Target: UBP-type domain-containing protein.

Target sequence: MATCSHLDQVVLLEPAQPVAGCEECLRTGGRWVHLRMCQTCGQIGCCDSSPNRHASKHALEESHPILRSVEPGEHWSWCVIDEVAFELRPGA

Starting nanobody, numbered sequentially along the chain: QLQLVESGGGLVQAGGSMRLSCAASRNIDNFIMGWHRQAPGKQRELVAKIIGSVSLYADSVKGRFTISRDNTKNTVYLQMNSLKVEDTAVYYCAAFDSDYLEEYWGQGTQVTVSS

Co-folded model of the target and the binder:
């Protein structure tokens, strides 16, 4: 049974500011499909179906393995290292 | 719908080297690719992950193992150097689709390091 051993790295449950797009793509003129937030530092990156896959690259480069979808109506998170998904509730 | 086949395992003396290959049945550009291993009586553990040119390694293999990929061949490699008896395990190739939260696993290849 897969479990996540990285939940202590979660700092942010929600974006700290309105989500405008993938931060690096906006800087470089790139495109994205879906947006993800790093739950350790708040970086907004693009999903793995996007050409640049900034969210997962950030997760590996910075060792911030917990990502959350920030698409409307989606509330799930996942750990890139342990490859498990879960929902984190605000106000815990 | 994604098949992964490992190869390259076998018996090797401690201090030696071995290269594992993982052939994918289709394009793997959108997957986080990785190697895991499971020693007898132990839980499966991460060895390395790669997406694009970015990689991450377990502490126990840093400096000794290198994950790489050849996208033209839909293949991922694990170069294992300075092998130790503790590296003895079945090694599994894995692909993770973070958009659908789906895992794909190979059937494993045995690596045995003799002292």
């Amino acid at each position: 049974m897969a479990t996540c051993s990285h939940l202590d790295q979660v700092v942010l449950l929600e974006p700290a500011q309105p989500v405008a797009g993938c931060e690096e793509c906006l800087r470089t003129g790139g495109r994205w499909v879906h947006l993800r937030m790093c739950q350790t530092c708040g970086q907004i990156g693009c999903c793995d179906s996007s050409p640049n896959r900034h969210a997962s690259k950030h997760a590996l480069e910075e060792s911030h393995p917990i990502l959350r979808s920030v698409e409307p109506g989606e509330h799930w998170s996942w750990c890139v290292i342990d490859e498990v998904a879960f929902e984190l509730r605000p106000g815990a | 719908q994604l098949q992964l086949v490992e190869s390259g395992g076998g018996l090797v003396q401690a201090g030696g080297s071995m290269r594992l290959s993982c052939a994918a049945s289709r394009n793997i550009d959108n997957f986080i690719m990785g190697w895991h291993r499971q020693a007898p009586g132990k839980q499966r553990e991460l060895v390395a992950k790669i997406i694009g040119s970015v990689s991450l390694y377990a502490d126990s293999v840093k400096g000794r193992f290198t994950i790489s990929r050849d996208n033209t061949k839909n293949t991922v490699y694990l170069q294992m150097n300075s092998l130790k008896v503790e590296d003895t395990a079945v090694y599994y190739c894995a692909a993770f689709d973070s958009d659908y939260l789906e895992e794909y696993w190979g059937q494993g290849t045995q690596v045995t390091v003799s002292s």

All structures and effects on binding described here are computed, not measured.

## Trial 1: Ser98→Val

The starting nanobody is the first incumbent. It has no reliable modelled position on the target, so the partners of its CDR3 residue Ser98 are unknown. With Ser98→Val, the binder is predicted to grip the target worse. The variant cannot be placed either, though losing the hydroxyl may matter.

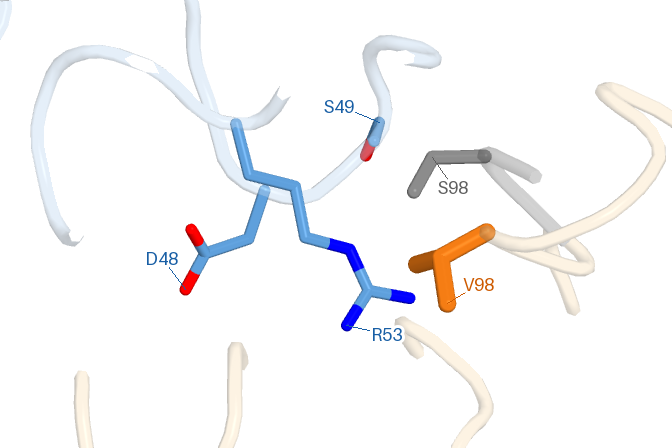
Ser98→Val near target Asp48, Ser49 and Arg53, with the old binder laid onto the new pose (old side chain gray, new one orange, target residues blue). Each close-up shows one of several predicted models, with close polar atoms joined by dashes; the description keeps to bonds found in a majority of the models.

## Trial 2: Lys49→Phe

Lys49→Phe replaces a positive CDR2 side chain, its partners unresolved, with an aromatic ring. Set against the incumbent, the variant has inferior predicted binding. No trustworthy pose emerges, so the lost charge is only a possible cause.

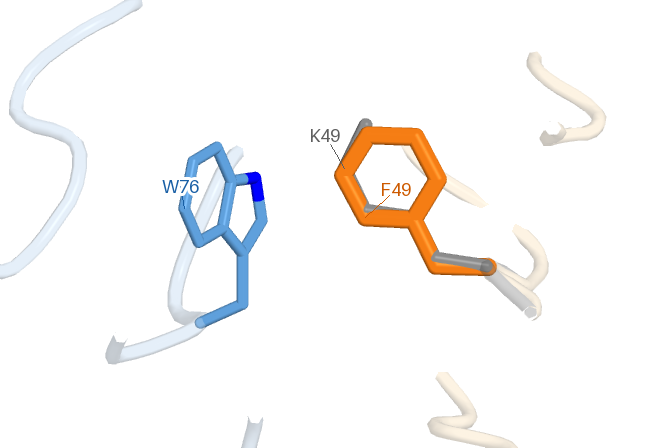
Lys49→Phe near target Trp76, with the old binder laid onto the new pose.

## Trial 3: Ser98→Gly

Ser98→Gly removes the CDR3 serine's side chain and frees the backbone. By prediction, this variant plausibly binds the target worse. Its placement is uncertain, but glycine, like valine, lacks a hydroxyl that may be useful here.

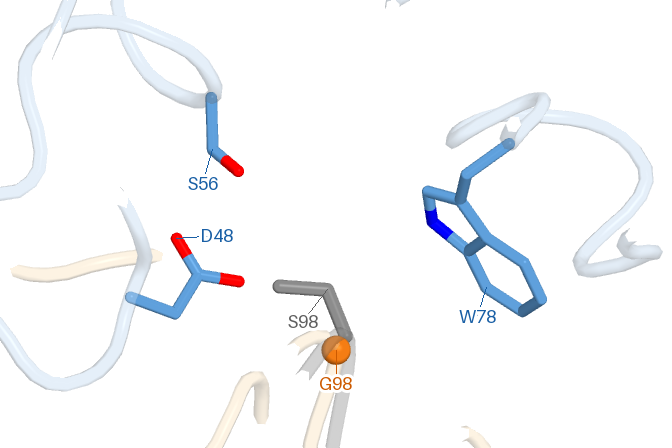
Ser98→Gly with target Asp48, Ser56 and Trp78.

## Trial 4: Ile50→Val/Ser98→Trp

Ile50→Val/Ser98→Trp trims a CDR2 side chain and puts a bulky indole in CDR3, at positions with no assigned contacts. The computed call is weakened binding relative to the incumbent. The complex stays unresolved, and the effects of the two swaps cannot be separated.

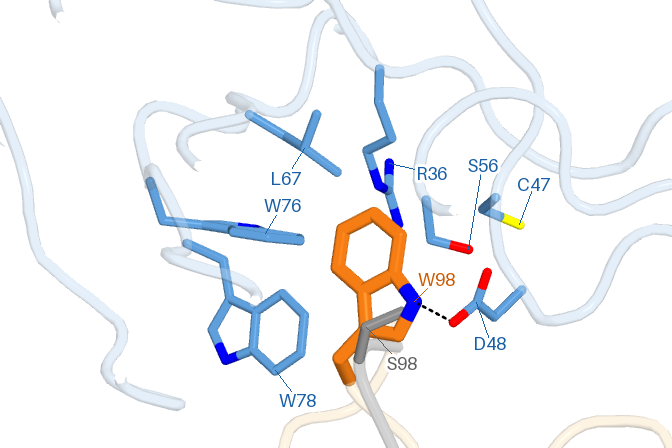
Ser98→Trp among target residues including Arg36, Asp48, Trp76 and Trp78.

## Trial 5: Ile32→Phe

Binder Ile32 lies in CDR1, with its target neighbours undetermined. Following Ile32→Phe, predicted binding is reduced. The ring may fit less well than the smaller branched chain, but there is no dependable structure to check this against.

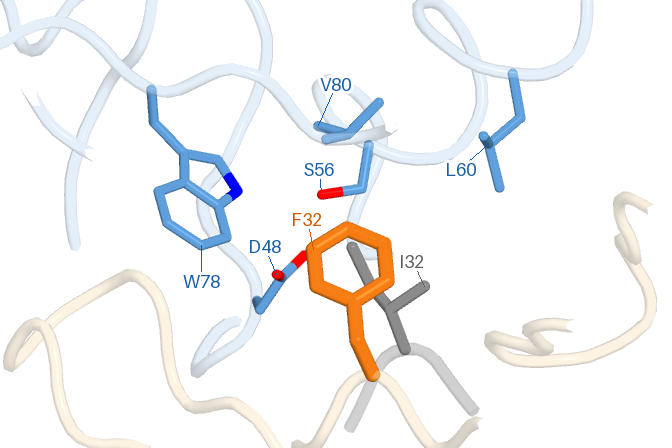
Ile32→Phe with target Asp48, Ser56, Leu60, Trp78 and Val80.

## Trial 6: Asp99→Phe

Asp99→Phe exchanges a short CDR3 acid, its contacts unknown, for a hydrophobic ring. One would expect this variant to bind more weakly than the incumbent. Its docking is too uncertain to explain why.

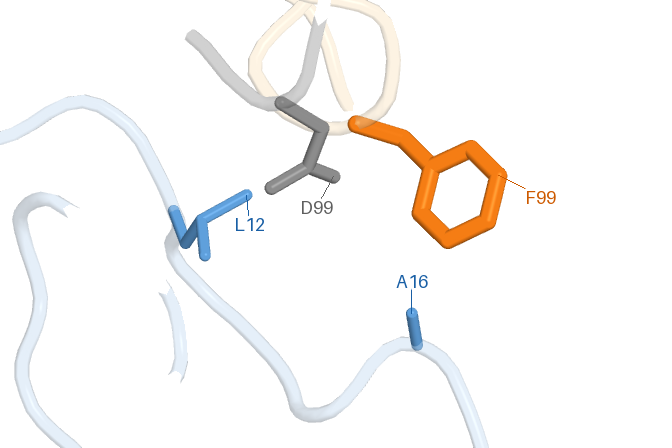
Asp99→Phe near target Leu12 and Ala16, with the old binder laid onto the new pose.

## Trial 7: Leu101→Val

Binder Leu101, in CDR3, also has no established partners. With Leu101→Val, the modelled grip on the target is worse. The variant finds no convincing position. Both residues are hydrophobic, so valine's shorter reach or different branching may be responsible.

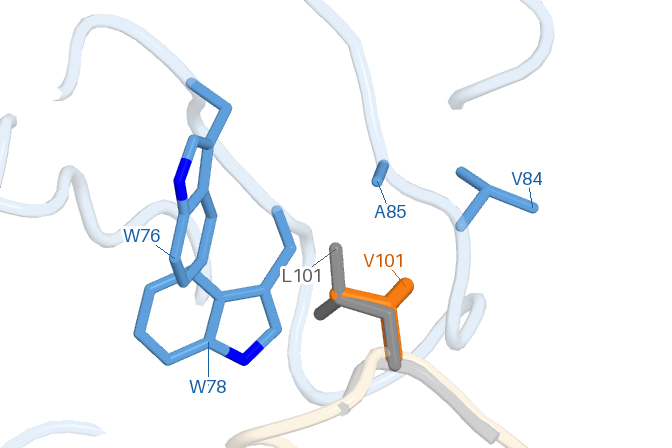
Leu101→Val with target Trp76, Trp78, Val84 and Ala85.

## Trial 8: Asp99→Trp

Asp99→Trp puts a still larger ring in place of the same CDR3 acid. Compared with the incumbent, its computed binding is inferior. Contacts remain unreadable, but the two aromatic swaps suggest that this position prefers charge, small size or both.

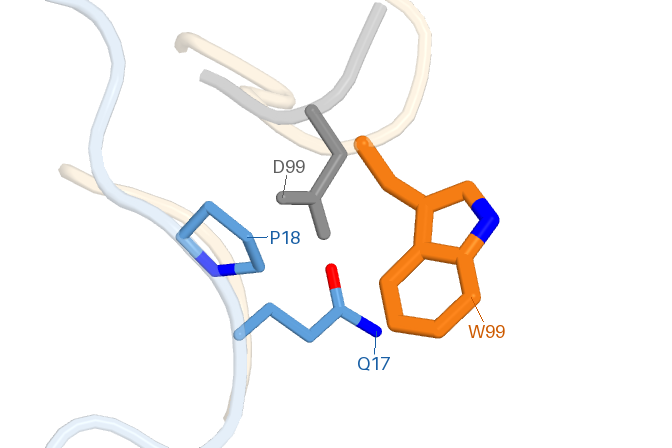
Asp99→Trp near target Gln17 and Pro18, with the old binder laid onto the new pose.

## Trial 9: Asn30→Gln

Asn30→Gln adds a methylene to a CDR1 amide whose partners are undefined. The prediction is that the variant plausibly binds about the same, and the starting design remains the incumbent. This conservative swap leaves the pose unsettled.

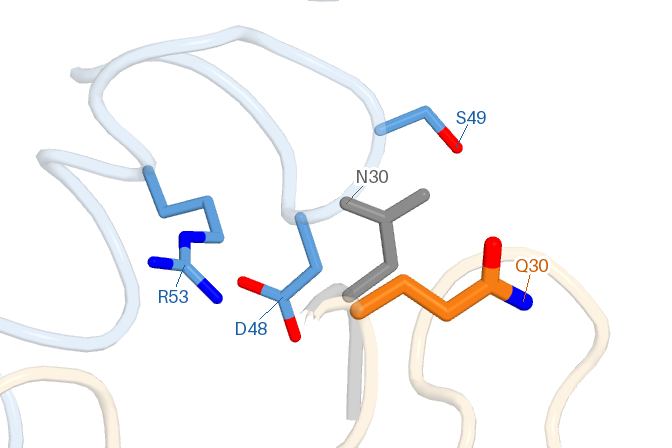
Asn30→Gln with target Asp48, Ser49 and Arg53.

## Trial 10: Gly52→Asp

Gly52→Asp adds a carboxylate at a CDR2 position with no side chain and no assignable contacts. The computed call is greatly improved binding, and the variant becomes the incumbent.

The binder now takes a well-defined position, with its Asp52 lying against target Arg53 and Lys57 and forming salt bridges to both. These basic residues, one in a loop and one in a helix, probably give the acid an anchor that orients the whole nanobody. Replacing glycine may also stiffen CDR2.

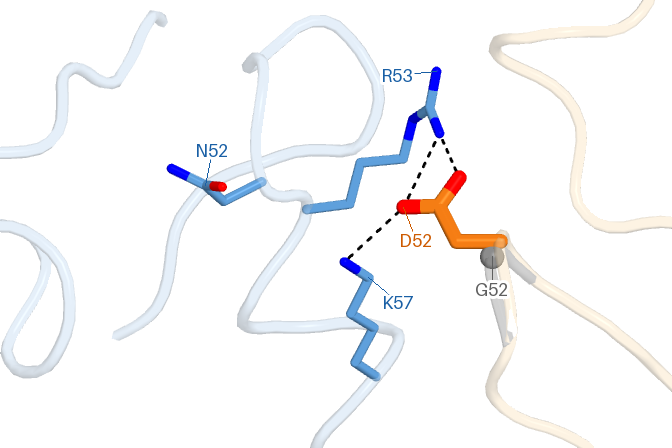
Gly52→Asp with target Asn52, Arg53 and Lys57.

## Trial 11: Lys49→Tyr/Asp99→Asn

In the incumbent, CDR2 Lys49 rests on target Leu60 and Ile81, hydrogen-bonds to the Val80 backbone and forms a salt bridge with Glu83. Binder Asp99 pairs with target Arg36 and hydrogen-bonds to the side chain and backbone of target Ser49.

Following Lys49→Tyr/Asp99→Asn, predicted binding is sharply reduced, and neither swap is kept. The defined pose disappears. Each swap removes a charge that faced its opposite on the target, a likely cause, although the loss cannot be divided between them.

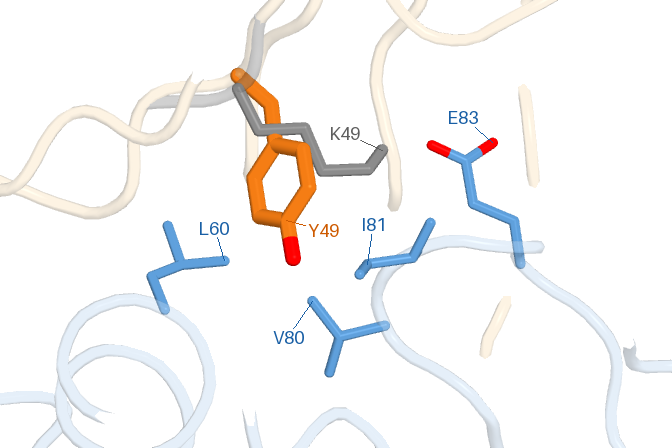
Lys49→Tyr with target Leu60, Val80, Ile81 and Glu83, the variant laid onto the earlier design's pose.

## Trial 12: Ile51→Leu/Ser55→Thr

In CDR2, Ile51 touches target Arg53, Ser56, Lys57 and Leu60, while binder Ser55 makes no lasting contact. One would expect Ile51→Leu/Ser55→Thr to bind more tightly than the incumbent, and both swaps carry forward.

Leu51 touches only target Arg53 and Ser56, and Thr55 still has no steady partner, so the contacts do not explain the gain. Either swap could be helping the shape of CDR2.

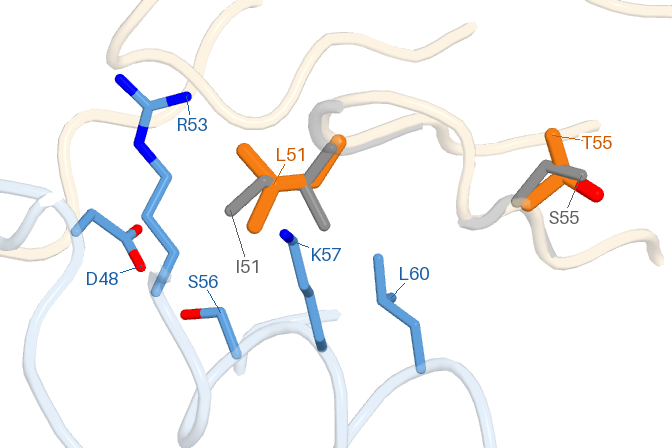
Ile51→Leu/Ser55→Thr with target Asp48, Arg53, Ser56, Lys57 and Leu60.

## Trial 13: Ser98→Gly/Leu101→Glu

In CDR3, Ser98 hydrogen-bonds to target Asp48 and sits against Trp78, while binder Leu101 nestles among target Trp76, Trp78 and Ala85. With Ser98→Gly/Leu101→Glu in place, the modelled binder plausibly binds far worse, and the incumbent stands.

The variant can no longer be placed reliably. Glycine cannot make the serine's hydrogen bond, and glutamate would bring a charge onto a hydrophobic patch. Both may contribute, though Ser98→Gly was tried alone only in the starting design.

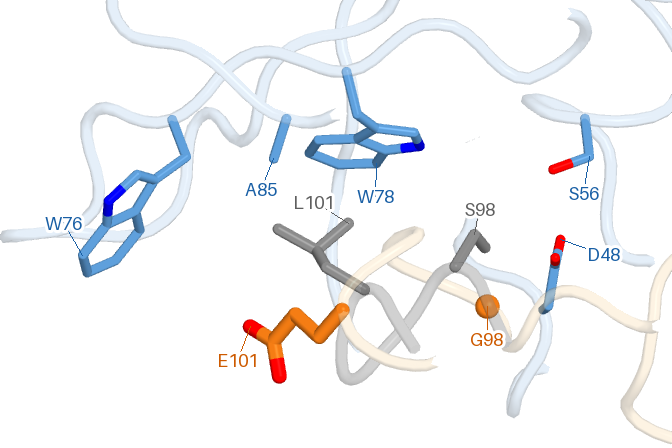
Ser98→Gly/Leu101→Glu with target Asp48, Trp76, Trp78 and Ala85, the variant laid onto the earlier design's pose.

## Trial 14: Phe96→Met

Phe96, in CDR3, lies against target Trp78, Val80 and Glu83. The Phe96→Met variant is set against the incumbent, and its predicted binding is far inferior, so the swap is dropped.

Met96 keeps the same neighbours. Binder Leu51 even gains contact with target Lys57, and binder Asp99 now touches target Asp48 and hydrogen-bonds to its backbone. The contacts alone therefore do not account for the loss. A flat, rigid ring may fit against the target tryptophan better than a flexible thioether does.

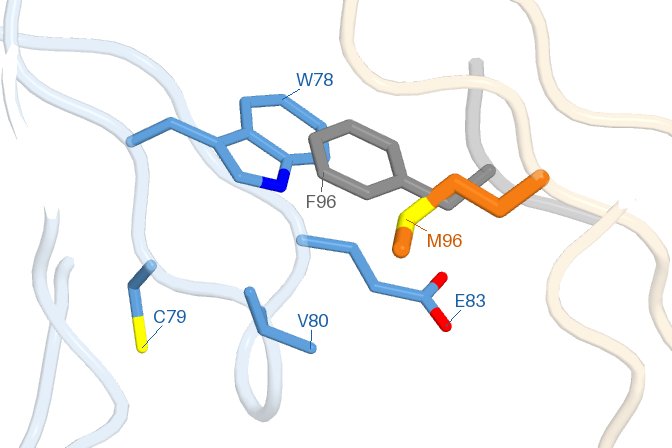
Phe96→Met with target Trp78, Cys79, Val80 and Glu83.

## Trial 15: Leu51→Trp/Ser98→Val

Leu51→Trp/Ser98→Val enlarges the CDR2 residue touching target Arg53 and Ser56, and removes the CDR3 hydroxyl bonded to target Asp48 beside Trp78. As modelled, the variant plausibly binds much worse, and it is set aside.

No credible pose remains. The indole may be too large, and valine cannot supply the hydrogen bond. Since Ser98→Val alone lowered predicted binding in the starting design, the loss cannot be pinned on tryptophan.

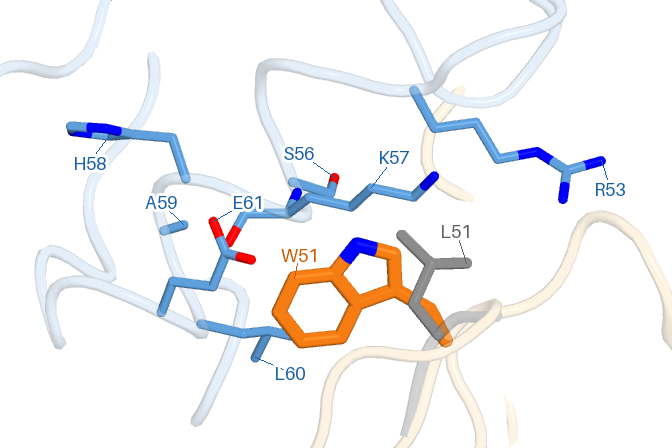
Leu51→Trp with target Arg53, Ser56, Lys57 and Leu60, the variant laid onto the earlier design's pose.

## Trial 16: Glu103→Ser

Glu103, in CDR3, touches target Glu83, bringing two negative charges close together. For Glu103→Ser, the computed call is improved binding, and the swap joins the incumbent.

Ser103 stays in contact with target Glu83 and now hydrogen-bonds to it, probably turning a repulsion into an attraction. Nearby, binder Lys49 gains a hydrogen bond to the backbone of target Ile81 and gives up its packing against Val80.

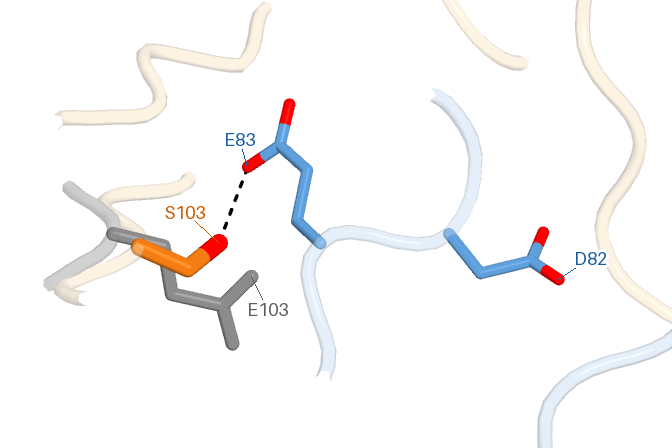
Glu103→Ser with target Asp82 and Glu83.

## Trial 17: Leu51→Phe

Binder Leu51 reaches from CDR2 to target Arg53 and Ser56. Following Leu51→Phe, predicted binding is enhanced, and this variant takes over as incumbent.

Phe51 keeps both partners and adds target Asp48 and Lys57, while binder Asp52 loses its salt bridge to target Arg53. The broader ring seems to fill the space between the target's loop and helix well enough to outweigh that loss, perhaps by lying along the long arginine and lysine side chains.

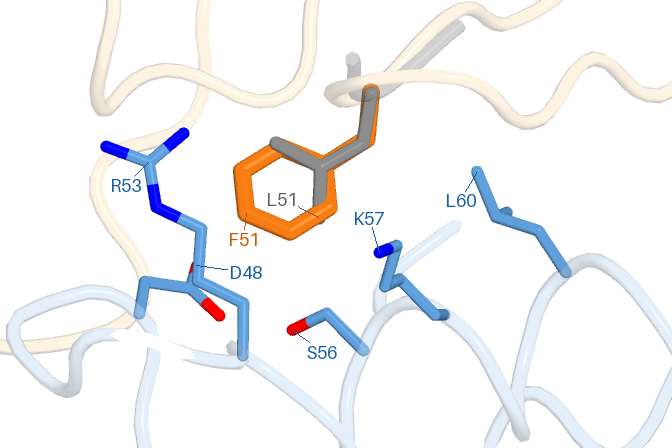
Leu51→Phe with target Asp48, Arg53, Ser56, Lys57 and Leu60.

## Trial 18: Ile28→Thr

Ile28, in CDR1, has no persistent contact with the target. One would expect the Ile28→Thr variant to bind about as tightly as the incumbent, which stays in place. Thr28 finds no steady partner either, which probably explains why the added polarity matters so little.

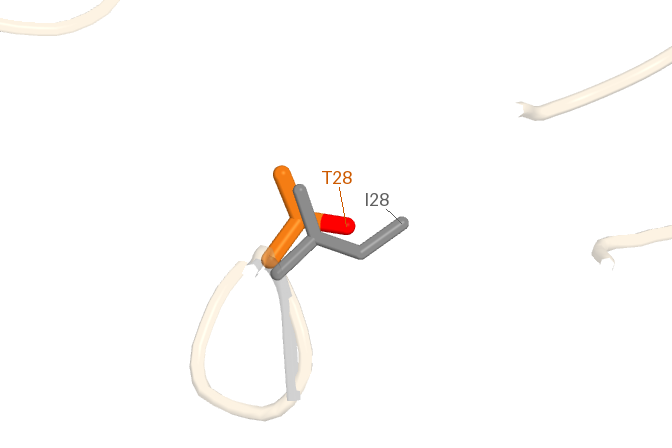
Ile28→Thr, with no target residue close enough to be drawn.

## Trial 19: Leu56→Phe

Binder Leu56, in CDR2, makes hydrophobic contact with target Leu60 and Ile81. With Leu56→Phe, the binder is predicted to grip the target worse, so leucine stays.

Phe56 keeps those neighbours and reaches target Ser63. Binder Asp52 regains its salt bridge to target Arg53, but binder Lys49 loses its hydrogen bond to the backbone of target Ile81. The larger ring may nudge the interface away from its best fit around that loop.

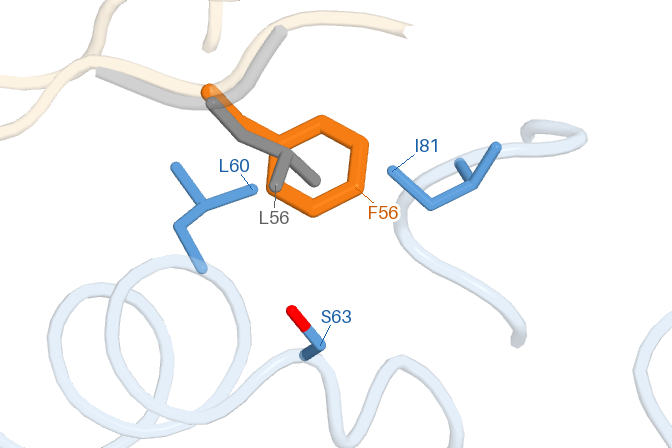
Leu56→Phe with target Leu60, Ser63 and Ile81.

## The final incumbent

The best design is the trial 17 variant, which differs from the start by Ile51→Phe/Gly52→Asp/Ser55→Thr/Glu103→Ser. It is predicted to bind far better than the start, through a confidently modelled interface.

Final sequence: QLQLVESGGGLVQAGGSMRLSCAASRNIDNFIMGWHRQAPGKQRELVAKIFDSVTLYADSVKGRFTISRDNTKNTVYLQMNSLKVEDTAVYYCAAFDSDYLESYWGQGTQVTVSS

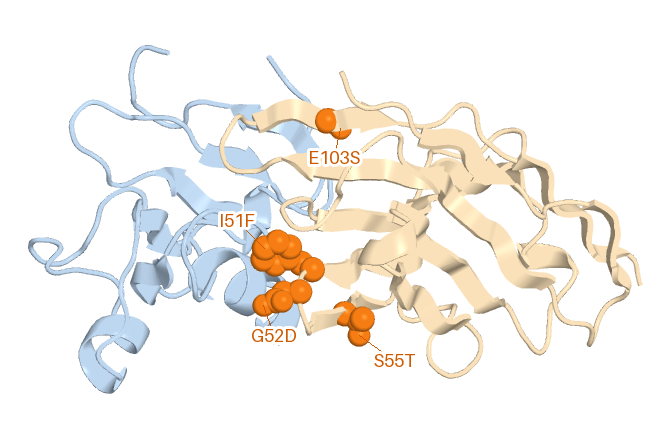
The whole final complex, with the target pale blue, the binder pale orange and the side chains that differ from the start as orange spheres.

## What this target wants

The predictions favor matched charges across CDR2 and CDR3. An acid at binder position 52, facing target Lys57, gives the one large gain. Binder Asp99 pairs with target Arg36, and binder Lys49 with target Glu83. Beside that same glutamate, binder position 103 does better with a small hydrogen-bond donor than with another acid. Binder Ser98 offers its hydroxyl to target Asp48, and every variant replacing it has weaker predicted binding.

They also favor hydrophobic side chains of particular shapes. Phenylalanine suits binder position 51, between the target's loop and helix, and position 96, against target Trp78. Leucine suits position 101, on target Trp76 and Trp78, and position 56, on target Leu60 and Ile81. Around these, binder Ile32, framework Leu46 and Val54 cover target Val80, Ile81 and the helix respectively, while binder Asn30 and the Asp29 backbone hydrogen-bond to target Arg53.

The predictions argue against removing the charges at binder positions 49 and 99, putting phenylalanine at 32 or 56, using methionine at 96, and shortening or charging Leu101. Extra contacts alone are a poor guide, since both Phe96→Met and Leu56→Phe add some while weakening predicted binding.